Engineer: The target is a BclA C-terminal domain-containing protein from Bacillota: MILGGTNIPLSNNQSLGNFTVNASNDIFTIPVTGRYHLTYQVNTTTSLLAGTRLLLNASTPIPGSIFSPTLSTSNYSNNLITNLNAGNTISLQLFGILSVVNLVGGGSTGASLTIIRID

The starting antibody Fv, with its heavy chain (HC) and light chain (LC) each numbered sequentially, is: VH: EVQLVQSGAEVKKPGASVKVSCKASGYTSTYSYDHWVRQAPGQGLEWIGGIFLISGETKYRRKFQGRVTMTADTSTSTVYMELSSLRSEDTAVYYCTRIDMNLPYGEKEYWGQGTLVTVSS VL: DVQVTQSPSSLSASVGDRVTITCRSSQSIPSLLGYYGLSWYLHKPGKAPQLLIYGASNRASGVPDRFSGSGSGTDFTLTISSLQPEDFATYYCLQWYNYRGTFGQGTKVEIK

A model of the two together, with the target as the first chain:
Amino acid sequence: MILGGTNIPLSNNQSLGNFTVNASNDIFTIPVTGRYHLTYQVNTTTSLLAGTRLLLNASTPIPGSIFSPTLSTSNYSNNLITNLNAGNTISLQLFGILSVVNLVGGGSTGASLTIIRID
Amino acid sequence: EVQLVQSGAEVKKPGASVKVSCKASGYTSTYSYDHWVRQAPGQGLEWIGGIFLISGETKYRRKFQGRVTMTADTSTSTVYMELSSLRSEDTAVYYCTRIDMNLPYGEKEYWGQGTLVTVSS
Amino acid sequence: DVQVTQSPSSLSASVGDRVTITCRSSQSIPSLLGYYGLSWYLHKPGKAPQLLIYGASNRASGVPDRFSGSGSGTDFTLTISSLQPEDFATYYCLQWYNYRGTFGQGTKVEIK
């Protein structure tokens, strides 16, 4: 099921190595089973009372990846270590949106996702 | 199943205040945005304002700024809307809604049954 | 506050007709996520409004396939492909911006 573009596209400045990405640049496939360090940030032009999370296989929030602020903010980030299997997919989702959402630009990072296998 | 139950009908005189309650029953997330909509006789729907249940942060339509106060009690899953300095034009059915903010776009929402507020001299 | 203009204000139609209602929002900046905070509601007297369409084009759960939404930017359309007897009601668009909502004026769909 597609949830209306809830995934954040990460099309700029990709360094994928052995990872693959879908045509929309919002779903990333893990190449090798292992332990991974995951970190992300999202920077919006206006404050939202939204949340961010990483989704495993399109639908399952990864425990420890969820950031649900109790006050409106324009900066969202989290990091964690988790085990992933080859073929798993990772996407970065912004949820709780009742606004037009624009990411910052003009040389500033709008969104980033870093996935590093540590073993 | 989540249901929103609003307080009963009210009759008020001009200049008074009214406070309408909206209580959720059943399972519901405290990560929600609750907002109020009214319809006066013969008129369309009008958005009044909303409140984030967990933080108490409010957003009001400019027309109502200064006359409306929304509050929340997370322990009872209840929100309140108080409208002051009532005028006859405030006669309407008032609806509360709750939007589940764990979903991306507010695609899941619950509506109260409506509360008739009549303002007459 | 965002301004929202809905048209027409009323229309008469027969069962089986295709009905089109339009909504124009003063906020024109497209979202990078492709989300447009525009919803469509059905409202009958004595009942709470019912969500039909969210995010401009997504049918809410339980909404029949004859309802569809389209549009982007500032211009949005609700289409009922084959009007049914239960569809005679007043329809509203709702534009979300920064967690503030603005309803269109409404479109009353009446039996011809």

Analyst: All the structures and changes in binding here come from computation, not measurement.

Engineer: What happens with LC p.Pro30Ser and LC p.Tyr35Lys, both in CDR-L1?

Analyst: Predicted affinity is about the same, so the starting design stays as the reference, our best so far. LC position 30 only grazes target Val100 as either proline or serine. LC Tyr35 rests against target Ile97, whereas the lysine lies against target Thr6, perhaps an even trade.

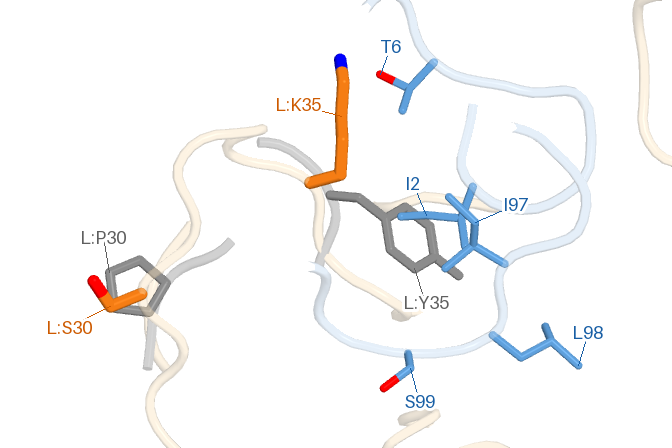
LC p.Pro30Ser and LC p.Tyr35Lys are shown with target Thr6, Ile97 and Leu98, with old side chains in gray, new ones in orange and target residues in blue. Only one of the repeated predictions is pictured each time, with dashes for its possible hydrogen bonds; the text counts only contacts that most of the models share.

Engineer: What about HC p.Gly106Tyr in CDR-H3 with LC p.Trp96Tyr in CDR-L3?

Analyst: The pair is predicted to weaken binding and is dropped. HC Gly106 has no steady target contact, while LC Trp96 packs against target Leu98. The candidate cannot be placed confidently on the target, and neither swap can be blamed individually.

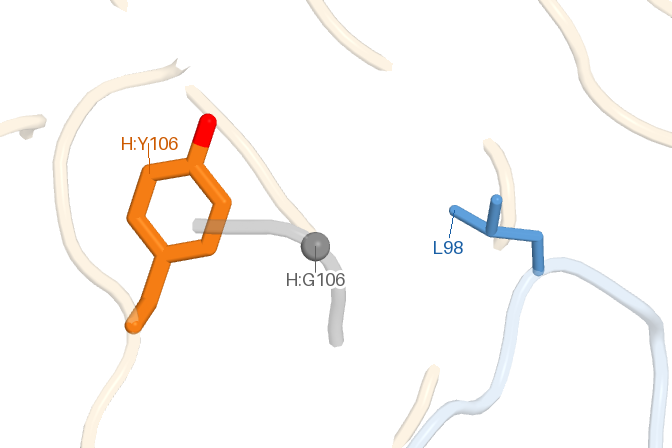
HC p.Gly106Tyr is shown with target Leu98, with the candidate overlaid on the reference pose.

Engineer: And LC p.Trp96His alone?

Analyst: Predicted affinity decreases sharply, so tryptophan stays. There is no reliable pose for the candidate, but histidine is smaller and more polar, and probably covers target Leu98 less well than the broad indole ring does. The tyrosine result is consistent with that reading.

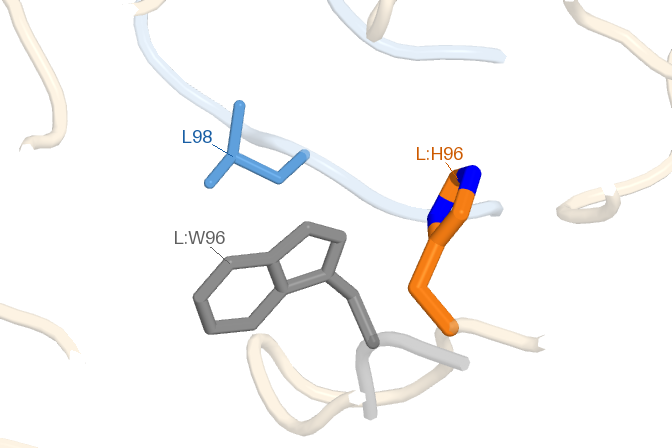
LC p.Trp96His is shown with target Leu98.

Engineer: How does HC p.Ile99Val in CDR-H3 fare?

Analyst: It is expected to be a weaker binder, and the reference stands. HC Ile99 also lies against target Leu98. Valine is a carbon shorter and may fill that space less well, although the candidate's placement is too uncertain to show it.

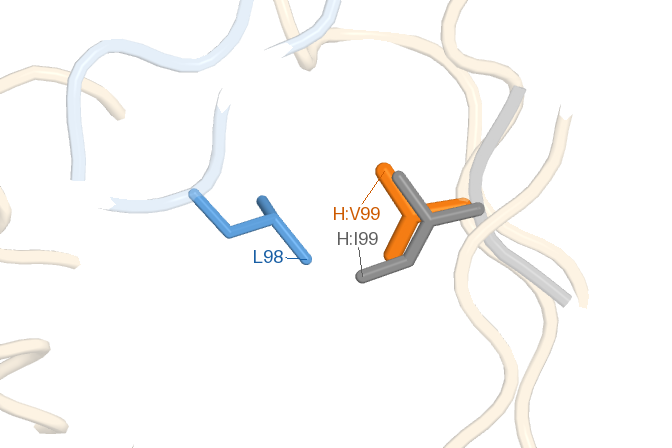
HC p.Ile99Val is shown with target Leu98.

Engineer: What does HC p.Tyr105His do in the same loop?

Analyst: It leaves predicted binding essentially unchanged and is not kept. The tyrosine has no steady contact in this reference, and histidine only brushes target Gly4. Elsewhere, LC Tyr99 gains packing against target Ser99 while HC Ile99 loses it against target Leu98, so that contact alone may not explain the valine result.

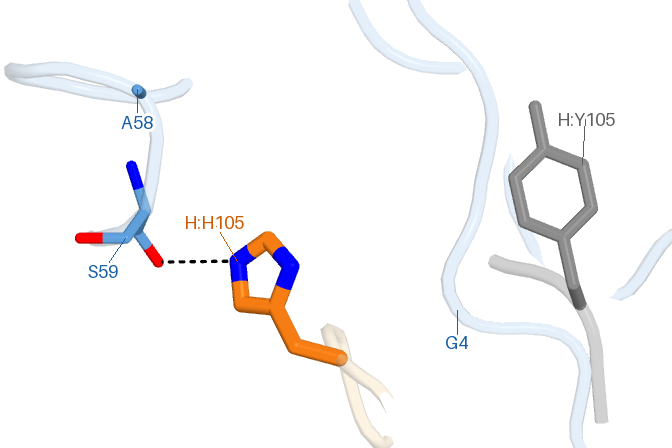
HC p.Tyr105His is shown with target Gly4, Ala58 and Ser59, with the old binder overlaid on the new pose.

Engineer: And HC p.Met101Leu, also in CDR-H3?

Analyst: That swap is predicted to diminish binding, so methionine stays. It sits against target Gly96 and Leu98, where its flexible, unbranched chain may fit better than branched leucine. With no dependable pose for the candidate, this remains an inference.

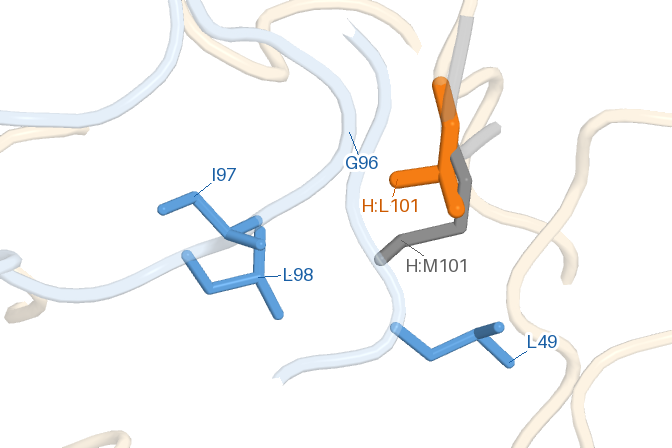
HC p.Met101Leu is shown with target Leu49, Gly96 and Leu98.

Engineer: What comes of HC p.Tyr31Arg in CDR-H1?

Analyst: Predicted affinity increases, and this candidate becomes the reference. Tyrosine hydrogen-bonds to the backbone of target Ala50 and packs against target Ser68 and Phe95. Arginine instead hydrogen-bonds to target Ser68. A long, flexible hydrogen-bond donor seems to suit this patch better than an aromatic ring.

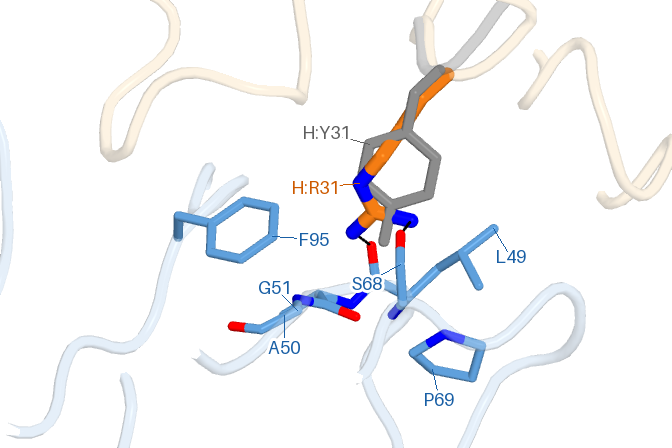
HC p.Tyr31Arg is shown with target Ala50, Ser68 and Phe95.

Engineer: How about LC p.Tyr97Phe in CDR-L3?

Analyst: Binding is predicted to stay much the same, so the reference keeps tyrosine. Its packing against target Val100 gives way to glancing phenylalanine contacts with target Leu98 and Ser99. HC Pro104 also loses a backbone hydrogen bond to target Gly96, and LC Leu33 and Tyr35 lose packing. The contacts do not explain why this costs so little.

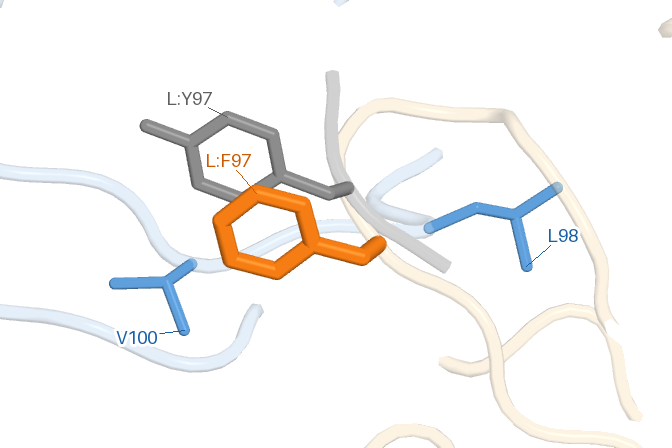
LC p.Tyr97Phe is shown with target Leu98 and Val100.

Engineer: What does LC p.Gly37Leu do in CDR-L1?

Analyst: It is predicted to strengthen binding and is carried forward. Glycine makes no steady contact, whereas leucine reaches target Leu98 and Ser99. The added nonpolar cover on this target loop plausibly outweighs the packing that LC Tyr35 loses against target Ile97 and Ser99.

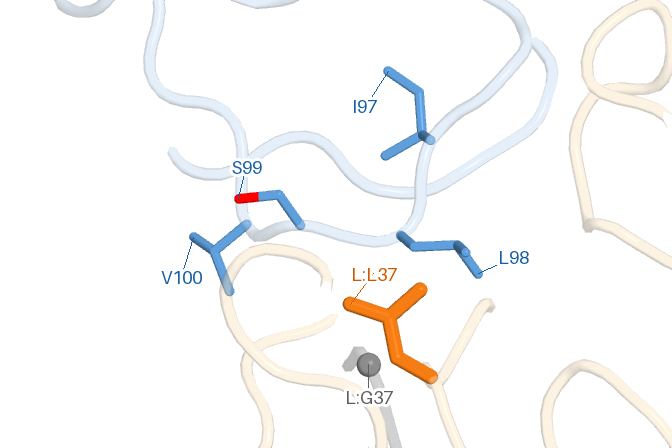
LC p.Gly37Leu is shown with target Ile97, Leu98 and Ser99.

Engineer: And nearby, LC p.Tyr35Phe?

Analyst: Predicted affinity holds roughly level, and the swap is not adopted. The tyrosine now only skims target Gly4 and Gly5, and phenylalanine is just as loosely engaged with target Leu3 and Ile97. The hydroxyl appears to contribute little.

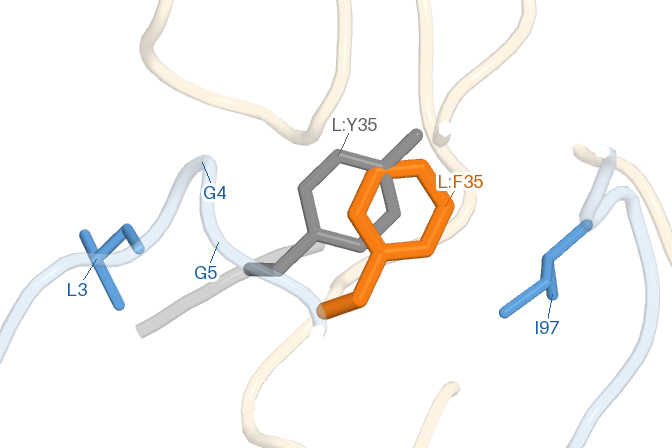
LC p.Tyr35Phe is shown with target Leu3, Gly4, Gly5 and Ile97.

Engineer: What is the effect of LC p.Leu37Asp?

Analyst: Predicted affinity decreases, so leucine remains. Aspartate still lies against target Leu98, but trades packing against target Ser99 for a hydrogen bond to its backbone. Elsewhere, HC Arg31 gains packing against target Ser68, and HC Met101 loses it against target Leu98. Placing a charge beside a hydrophobic side chain probably costs more than the new bond returns.

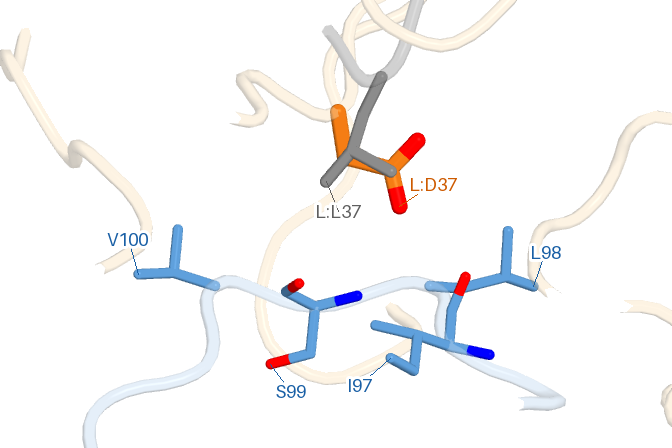
LC p.Leu37Asp is shown with target Leu98 and Ser99.

Engineer: How do HC p.Pro104Phe in CDR-H3 and LC p.Leu32Phe in CDR-L1 do together?

Analyst: The candidate is expected to be a weaker binder and is set aside. In the reference, HC Pro104 lightly touches target Thr6, Arg53 and the stretch from Gln93 to Ile97, while LC Leu32 has no steady contact. HC Phe104 packs against target Gly4, Gly5, Thr6 and Ile97, with a backbone hydrogen bond to the last. LC Phe32 meets target Leu94, Ile97 and Val101, but HC Tyr105 loses its packing against target Thr6. The added contacts do not account for the outcome, and either ring could be responsible.

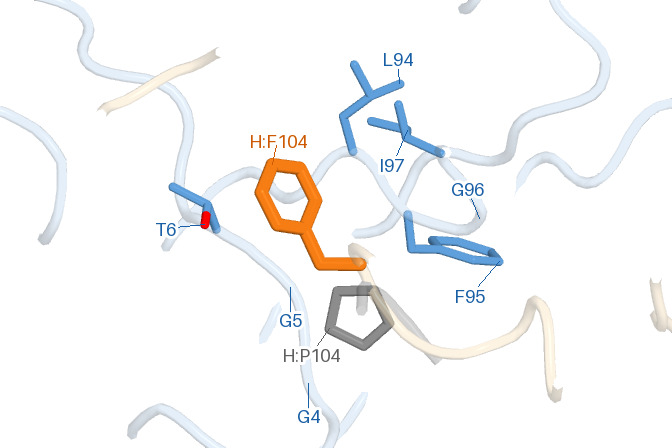
HC p.Pro104Phe is shown with target Gly4, Gly5, Thr6 and Ile97.

Engineer: What about HC p.Arg31Asp?

Analyst: It is predicted to weaken binding greatly, so arginine stays. In the current reference, arginine hydrogen-bonds to target Ser68 and to the backbone of target Leu49, Ala50 and Pro69. The candidate has no trustworthy pose, but short, negatively charged aspartate cannot donate side-chain hydrogen bonds to backbone carbonyls. Both tyrosine and arginine can, which may explain the drop.

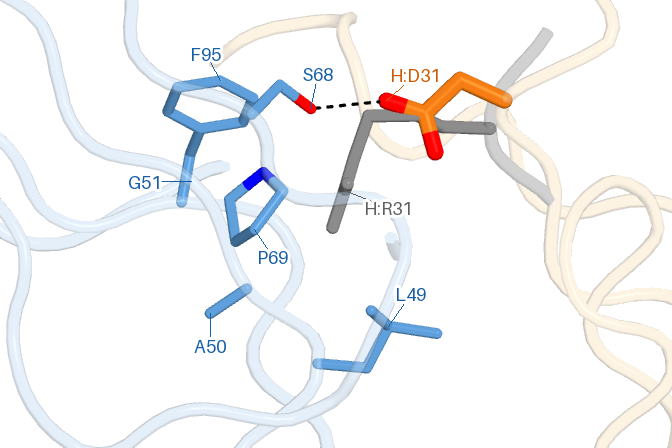
HC p.Arg31Asp is shown with target Leu49, Ala50, Ser68 and Pro69.

Engineer: What happens with HC p.Leu53Pro and HC p.Ile54Pro in CDR-H2?

Analyst: Together they are predicted to boost binding substantially, and both enter the reference. Their own contacts hardly change: HC position 53 still has no steady partner, and HC position 54 still rests on target Thr70. HC Arg31 now packs against target Ser68 and bonds to its backbone in place of its side chain. HC Tyr33 gains packing against target Leu49, while HC Met101 loses it against target Leu98. Proline restricts backbone motion, so the pair may hold the loop in a favorable shape, though neither swap can be credited alone.

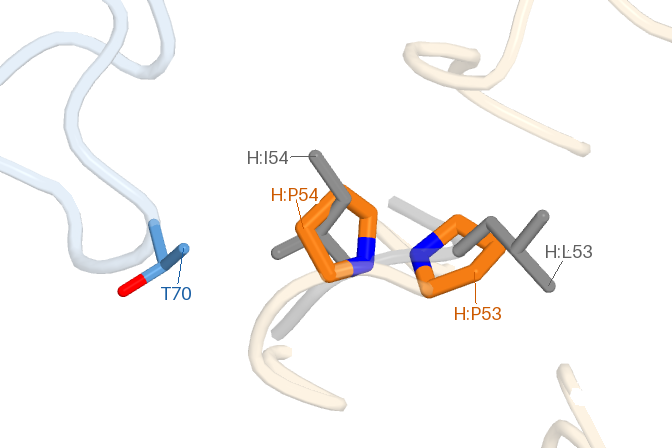
HC p.Leu53Pro and HC p.Ile54Pro are shown with target Thr70.

Engineer: And HC p.Tyr33Val in CDR-H1 with HC p.Tyr105Phe in CDR-H3?

Analyst: Predicted affinity decreases steeply, and neither is kept. HC Tyr33 lies against target Leu49 and Leu98, contacts that valine loses. HC Tyr105 by now packs against target Gly5 and Thr6 and hydrogen-bonds to the Gly5 backbone; phenylalanine meets target Thr6 and Ile97 without that bond. HC Arg31 and Phe52 gain some packing, but the bonds from HC Arg31 to target Ser68 and from LC Asn98 to target Ser99 disappear. Lost aromatic cover and lost hydrogen bonding could both matter, and the pair does not separate them.

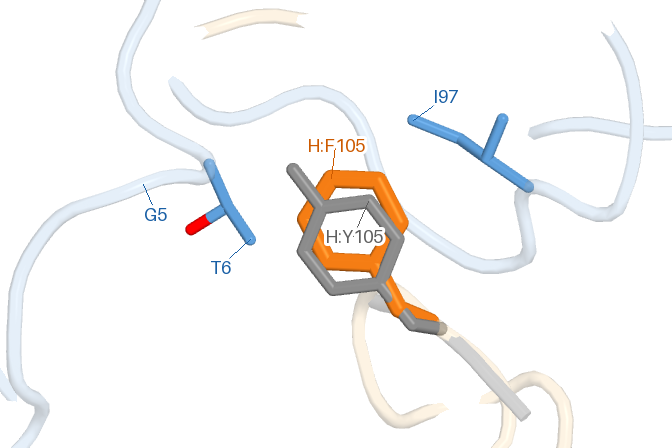
HC p.Tyr105Phe is shown with target Gly5, Thr6 and Ile97.

Engineer: What does HC p.Pro104His do?

Analyst: This candidate is expected to be a much weaker binder, so proline stays. In this reference it packs against target Thr6, and its backbone hydrogen-bonds with that of target Gly96 and Ile97. Histidine only packs against target Gly5, and HC Arg31 and Met101 lose contacts too. Proline's compact ring probably shapes CDR-H3 to fit the target, which is also consistent with the phenylalanine candidate.

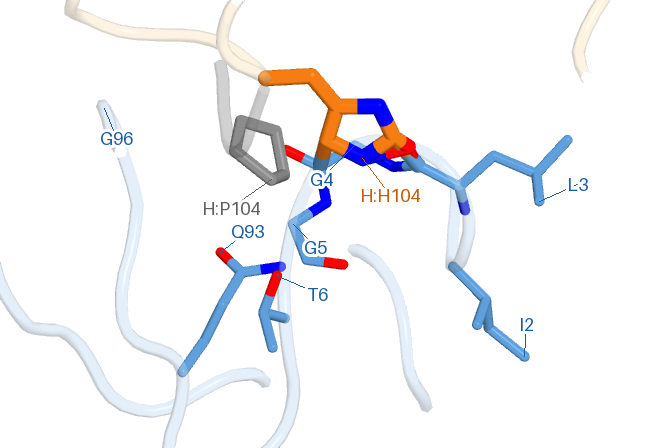
HC p.Pro104His is shown with target Gly5, Thr6 and Gly96.

Engineer: Which design comes out best overall?

Analyst: The one carrying HC p.Tyr31Arg, HC p.Leu53Pro, HC p.Ile54Pro and LC p.Gly37Leu. It has a confidently modelled interface and is expected to be a far stronger binder than the start.

Its sequence is: VH: EVQLVQSGAEVKKPGASVKVSCKASGYTSTRSYDHWVRQAPGQGLEWIGGIFPPSGETKYRRKFQGRVTMTADTSTSTVYMELSSLRSEDTAVYYCTRIDMNLPYGEKEYWGQGTLVTVSS VL: DVQVTQSPSSLSASVGDRVTITCRSSQSIPSLLGYYLLSWYLHKPGKAPQLLIYGASNRASGVPDRFSGSGSGTDFTLTISSLQPEDFATYYCLQWYNYRGTFGQGTKVEIK

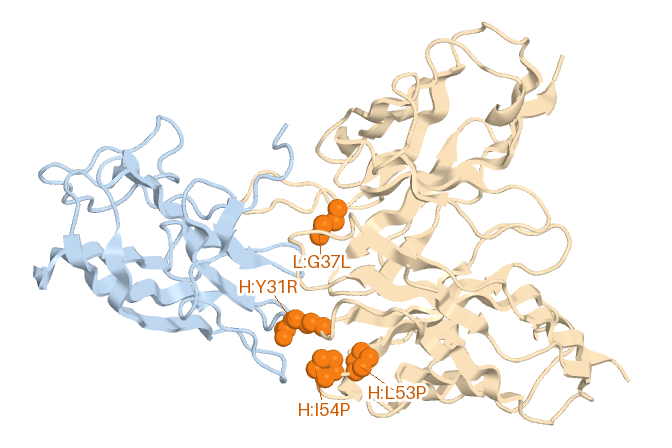
The whole complex is shown with the target in pale blue, the binder in pale orange and the side chains that differ from the start as orange spheres.

Engineer: So what does this target want from a binder?

Analyst: The predictions favor hydrophobic and aromatic cover around target Leu98 and Leu49, supplied by LC Trp96, Leu37 and Tyr99 and by HC Tyr33, Phe52 and Met101. Of these, LC Tyr99 and HC Phe52 are never swapped, so their roles rest on modelled contacts alone.

They also favor hydrogen bonds to the target's backbone, with a long donor, arginine, at HC position 31 and proline at HC position 104 beside target Gly96 and Ile97. Prolines at HC positions 53 and 54 are favored as a pair. LC positions 30, 35 and 97 tolerate the swaps tried.

The predictions disfavor aspartate at HC position 31 or LC position 37, smaller rings at LC position 96 and aromatic side chains at HC position 104. They also argue against giving up HC Tyr33 and Tyr105 together, and against even the conservative swaps tried at HC Ile99 and Met101.